User: The target is a Staphylococcus phage protein: MKNETLVIQIQDRRYFEETDELGRNYIGYSPDLSDEQIYEAARGFWSLNPSRVFQIDRIFVVYNDRIVLEANLTGLQRIHNGRYYFTGDIINNSEYVGKNIRLNKSQNRVNYIDTLELEDRIY

The starting minibinder is: DAEIDRAFRELSRELLAAFDAGELVTVAQLRELFRMYQRLVRTGKLTRERRRDLEQVFGWSAQGEEEFRAILAQ

Advisor: All structures and outcomes here are computed predictions, untested by experiment.

User: What does binder Phe68 to Tyr do?

Advisor: Phe68, in helix 4, rests against target Ser51 and Phe54. Predicted affinity is essentially unchanged, so the starting sequence remains the working design. Tyrosine makes no lasting contact, suggesting this packing is dispensable.

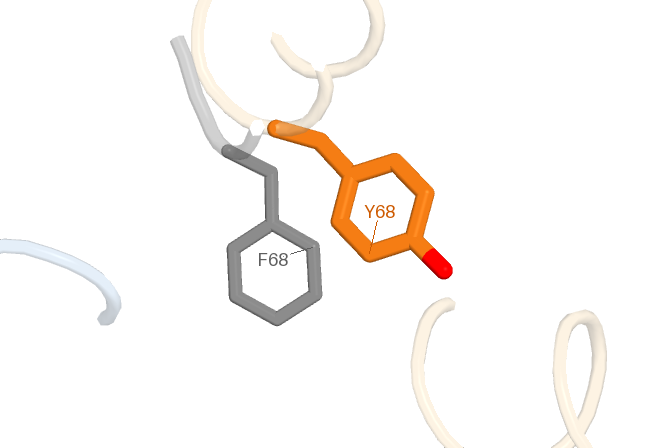
Phe68 to Tyr, old side chain gray and new orange, with no target residue (otherwise blue) near enough to draw. Each close-up shows one of several predicted models, with close polar atoms joined by dashes; some don't hold up in repeat predictions, and the text doesn't count them.

User: And Glu23 to Ile with Arg31 to Gln?

Advisor: Loop residue Glu23 grazes target Leu76 and Gln77; Arg31, in helix 2, lies against target Phe54 and hydrogen-bonds to its backbone. The mutant ties in silico and is set aside. Ile23 remains peripheral, while Gln31 loses the bond but keeps the packing, which may suffice.

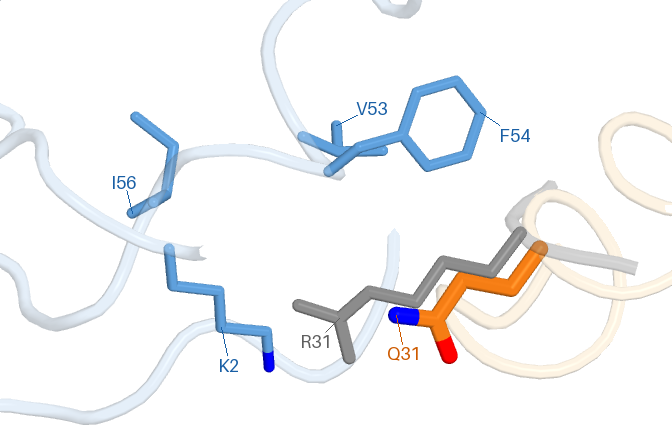
Arg31 to Gln, with target Val53, Phe54 and Ile56.

User: What about Ser61 to Tyr with Phe68 to Met?

Advisor: Loop residue Ser61 has no stable contact; Phe68 meets target Ser51 and Phe54. Predicted affinity holds level, and neither mutation is kept. Tyr61 stays unengaged and Met68 only brushes target Ser51, again suggesting the ring is optional.

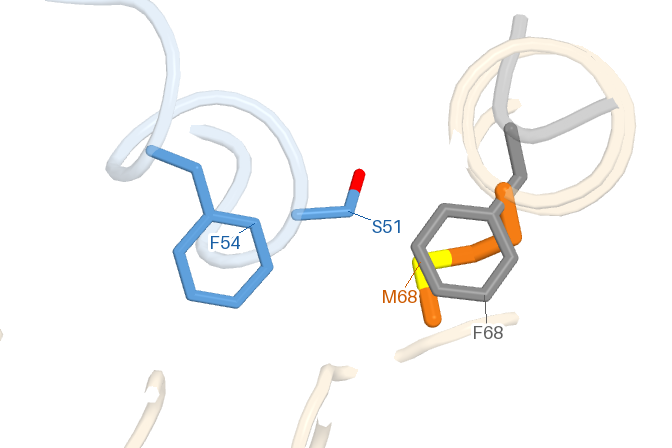
Phe68 to Met, beside target Ser51 and Phe54.

User: How does Phe19 to Asp fare?

Advisor: Phe19, in helix 1, nestles against target Leu76, Arg78 and Tyr84. Predicted affinity decreases, so phenylalanine stays. Aspartate forms a salt bridge with target Arg78 but leaves the other two, and binder Val57 loses its backbone bond to that arginine. A charge pair apparently cannot replace broad aromatic packing.

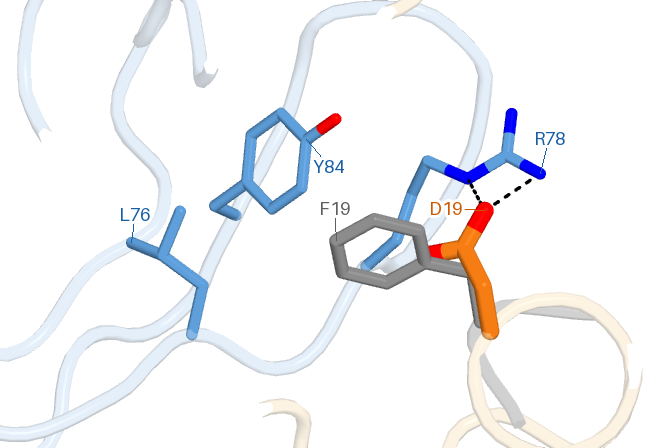
Phe19 to Asp, with target Leu76, Arg78 and Tyr84.

User: And Leu24 to Ala with Leu30 to Asn?

Advisor: Loop residue Leu24 covers target Gly75, Gln77 and Thr87; Leu30, in helix 2, meets target Phe54. The mutant underperforms in silico and is dropped. Ala24 hardly reaches the target. Asn30 keeps its contact, but the binder shifts, and its Arg31 and Phe34 stop packing against target Phe54. Reduced hydrophobic surface at either position could be responsible.

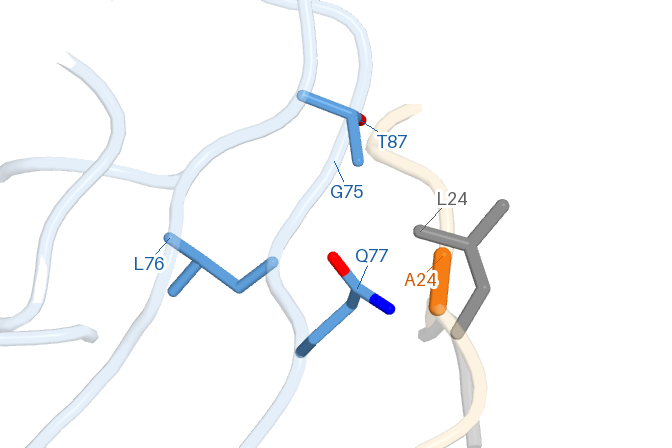
Leu24 to Ala, near target Gly75, Gln77 and Thr87.

User: What about Val27 to Leu with Gln63 to Glu?

Advisor: Val27, in helix 2, touches target Leu73 and Thr74, bonding backbone to backbone with the latter; loop residue Gln63 has no regular partner. Predicted affinity increases, making this the working design. Leu27 additionally reaches target Phe54 and Gly75, while Glu63 skims target Asn49. Binder Arg31 and Glu67 gain salt bridges to target Asp57 and Lys2, respectively. Leucine may fill the space better, though the two mutations are not separated here.

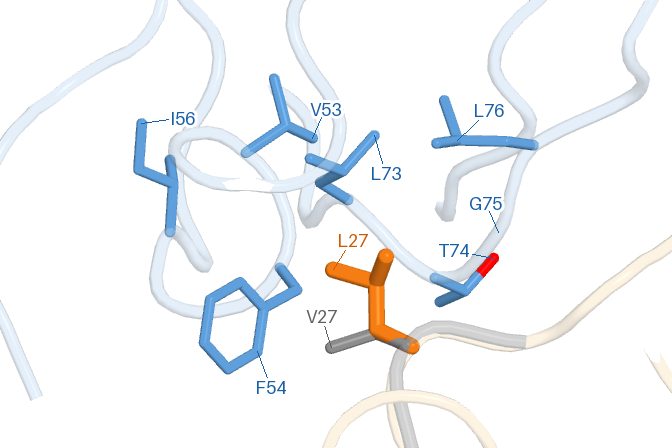
Val27 to Leu, among target Phe54, Leu73, Thr74 and Gly75.

User: And Phe19 to Asp with Glu23 to Gln?

Advisor: Phe19 contacts target Leu76, Arg78 and Tyr84; Glu23 grazes target Leu76 and Gln77. Predicted affinity is far lower, and the pair is discarded. The binder cannot be placed reliably, so contacts offer no explanation, though losing the ring plausibly contributes.

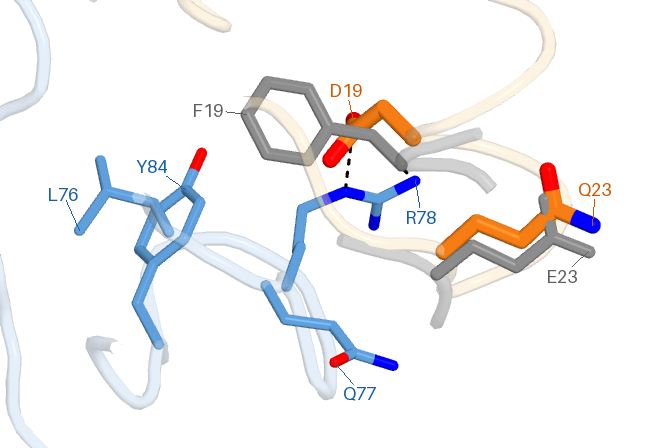
Phe19 to Asp and Glu23 to Gln, with target Leu76, Gln77, Arg78 and Tyr84.

User: What does Leu24 to Gly with Leu27 to Val do?

Advisor: Leu24 covers target Gly75, Gln77 and Thr87; Leu27 spans target Phe54 and Leu73 through Gly75. Predicted affinity decreases sharply, so both leucines stay. Gly24 makes only glancing contact, Val27 trades target Phe54 and Gly75 for Val53, and both recently gained salt bridges disappear. Shrinking both side chains probably leaves this surface underfilled.

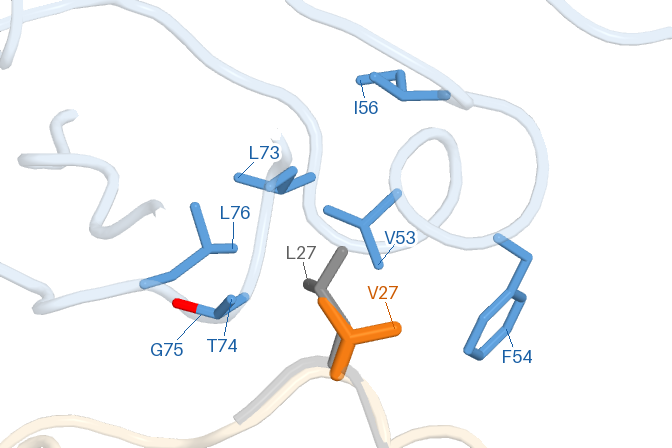
Leu27 to Val, with target Val53, Phe54, Leu73 and Thr74.

User: And Trp60 to Asn with Ala70 to Arg?

Advisor: Neither Trp60, in a loop, nor Ala70, in helix 4, consistently touches the target. The mutant outperforms in silico and becomes the working design. Asn60 remains unengaged and Arg70 merely brushes target Lys2, leaving the gain unexplained.

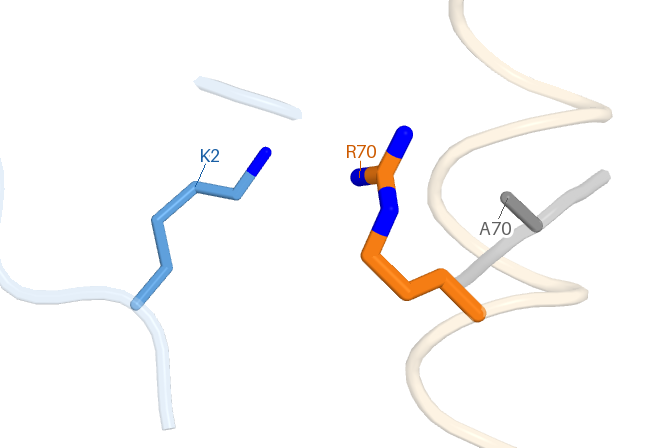
Ala70 to Arg, near target Lys2.

User: What about Leu27 to Val alone?

Advisor: Leu27 spans target Phe54 and Leu73 through Gly75. Predicted affinity is lower, so leucine stays. Valine again trades target Phe54 and Gly75 for Val53. Binder Leu30 also leaves target Phe54, and binder Arg31 loses its hydrogen bond and salt bridge. This isolates leucine's benefit, which likely comes from its longer reach.

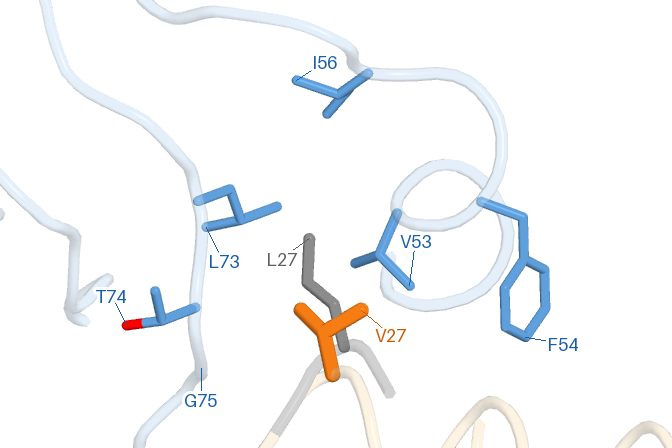
Leu27 to Val, beside target Val53, Phe54 and Gly75.

User: And Leu30 to Met with Arg31 to Phe?

Advisor: Both original residues touch target Phe54; Arg31 also bonds to its backbone and pairs with target Asp57. The mutant underperforms in silico and is dropped. Met30 moves to target Pro50, Val53 and Leu76, while Phe31 meets target Lys2 and Phe54. Losing arginine's polar links may matter, as may the rearranged packing.

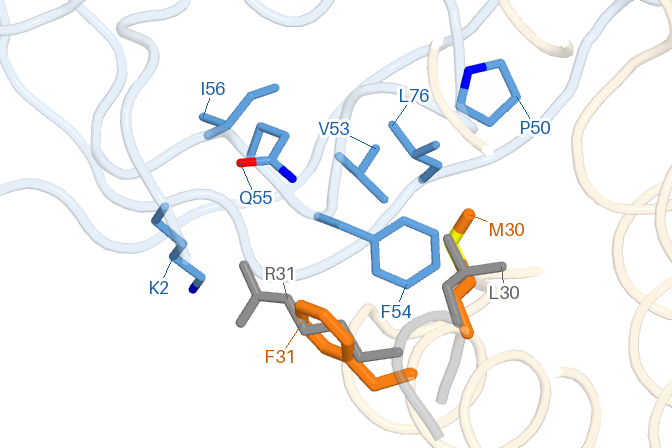
Leu30 to Met and Arg31 to Phe, among target Lys2, Pro50, Val53, Phe54 and Leu76.

User: How does Gln56 to Lys fare?

Advisor: Gln56, in helix 3, hydrogen-bonds through its backbone to target Arg78. Predicted affinity is similar, and glutamine stays. Lysine preserves the bond, presumably because it needs no particular side chain.

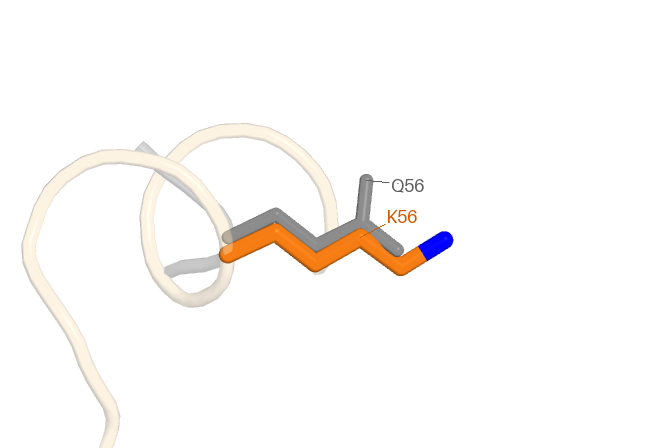
Gln56 to Lys, with no target residue near enough to draw.

User: And Glu67 to Asn?

Advisor: Glu67, in helix 4, now leans on target Arg52. The mutant ties in silico and is not kept. Asparagine bonds to the backbone of target Ser51, perhaps an even exchange.

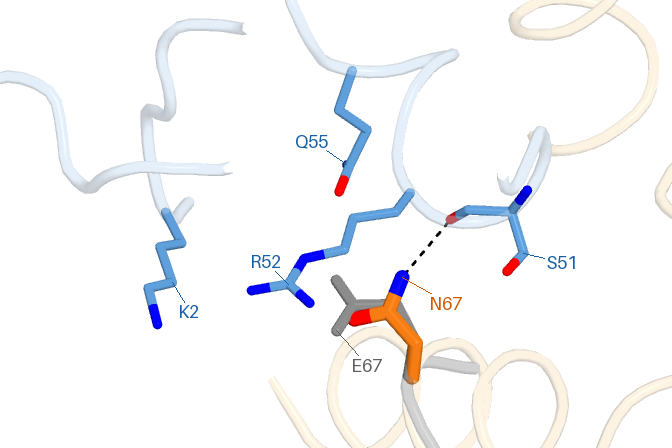
Glu67 to Asn, near target Ser51, Arg52 and Gln55.

User: What about Glu63 to Met?

Advisor: Glu63 now forms a salt bridge with target Arg52. Predicted affinity hardly moves, so glutamate stays. Methionine only grazes target Ser51, suggesting the bridge adds little.

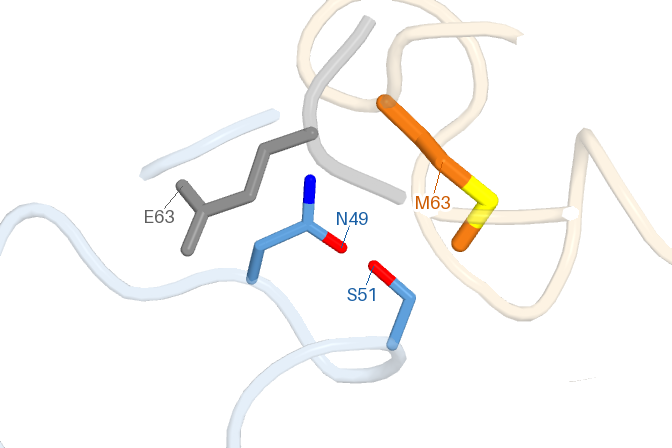
Glu63 to Met, beside target Asn49 and Ser51.

User: And Phe19 to Asp with Ser61 to Thr?

Advisor: Phe19 contacts target Leu76, Arg78 and Tyr84; Ser61 now skims target Asn49. The mutant underperforms heavily in silico and is discarded. Thr61 has no lasting contact. Binder Asp19 and Asp20 pair with target Arg78, which loses its bonds to the backbones of binder Gln56 and Val57. Charge again seems a poor substitute for the ring, though threonine may contribute.

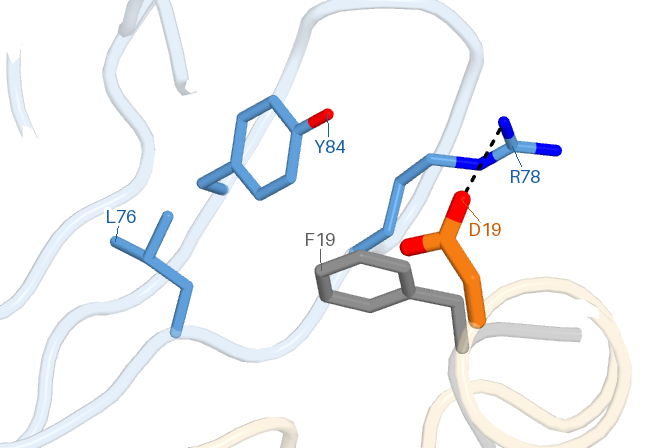
Phe19 to Asp, among target Leu76, Arg78 and Tyr84.

User: What does Glu65 to Ser do?

Advisor: Loop residue Glu65 has no stable target partner. Predicted affinity is higher, and this becomes the working design. Serine bonds backbone to backbone with target Ser51, rests against target Arg52 and hydrogen-bonds to target Gln55. Binder Asn60 and Glu67 gain hydrogen bonds to target Ser51 and Gln55, respectively. The smaller side chain probably lets the loop settle closer.

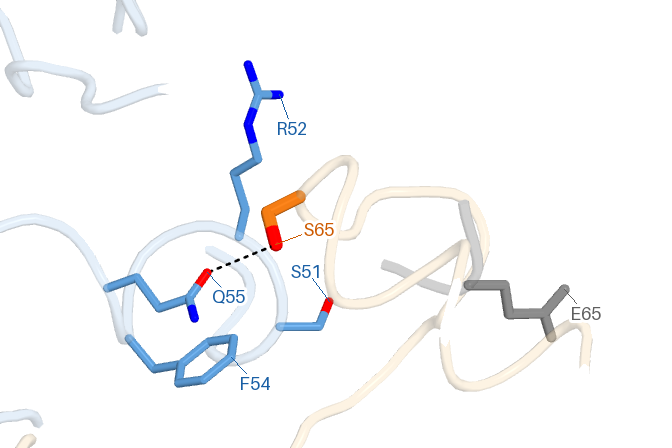
Glu65 to Ser, with target Ser51, Arg52 and Gln55.

User: And Phe34 to Trp with Glu63 to Lys?

Advisor: Phe34, in helix 2, meets target Phe54; Glu63 now lightly touches target Asn49, Ser51 and Arg52. Predicted affinity stays level, and neither mutation is kept. Trp34 preserves the aromatic contact and Lys63 lies against target Asn49, suggesting tolerance for a larger ring and a reversed charge.

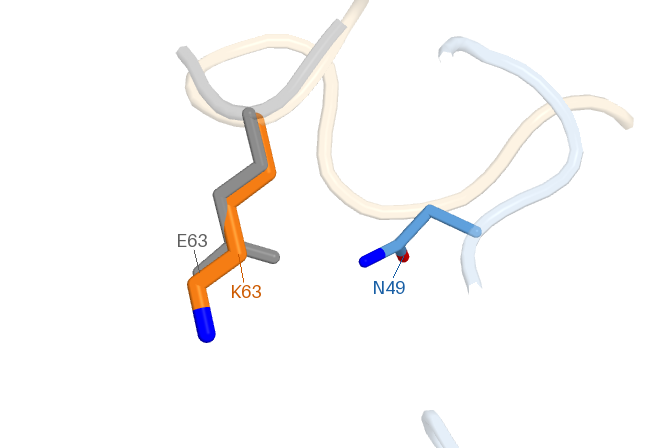
Glu63 to Lys, beside target Asn49.

User: What about Thr26 to Asp with Glu67 to Trp?

Advisor: Loop residue Thr26 brushes target Thr74 and Gly75; Glu67 touches target Met1 and bonds to target Gln55. Predicted affinity decreases, so the pair is dropped. Asp26 stays peripheral and Trp67 disengages. Binder Arg31 loses its salt bridge, and binder Asn60 its bond to target Ser51. Tryptophan's bulk or aspartate's charge could be responsible.

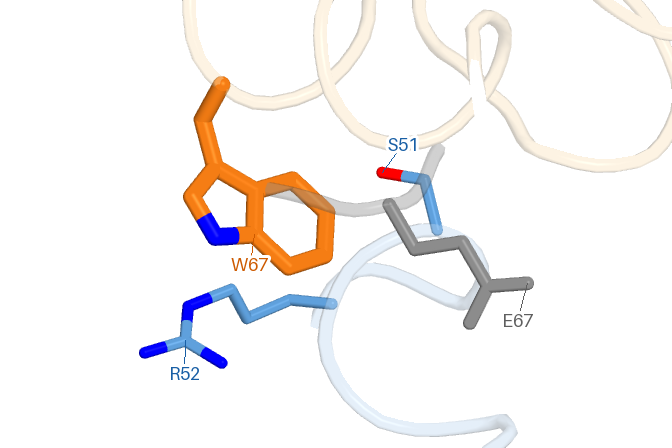
Glu67 to Trp, near target Ser51 and Arg52.

User: Which design is best overall?

Advisor: The working design carrying Val27 to Leu, Trp60 to Asn, Gln63 to Glu, Glu65 to Ser and Ala70 to Arg far outperforms the start in silico: DAEIDRAFRELSRELLAAFDAGELVTLAQLRELFRMYQRLVRTGKLTRERRRDLEQVFGNSAEGSEEFRRILAQ

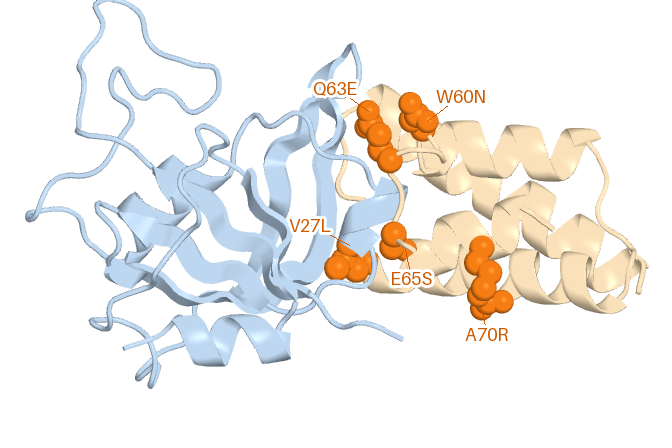
The final complex, target pale blue and binder pale orange, with mutated side chains as orange spheres.

User: What does this target want from a binder?

Advisor: The predictions favor hydrophobic anchors: an aromatic ring at binder position 19 against target Leu76, Arg78 and Tyr84, leucine at 27 reaching target Phe54, and probably leucine at 24 over target Gly75 through Gln77. Binder Leu30, Arg31 and Phe34 surround target Phe54, though their individual contributions are not isolated.

They also favor a small polar residue, serine, at binder position 65, beside target Ser51 and Gln55. Backbone hydrogen bonds tie binder Gly22, Val25 and Leu27 to the target strand, and binder Gln56 and Val57 to target Arg78. Binder positions 56, 63 and 68 appear tolerant of substitution.

The predictions disfavor aspartate at binder position 19 and valine at 27. With less certainty, they also argue against shrinking 24, replacing 30 and 31 together, or combining aspartate at 26 with tryptophan at 67.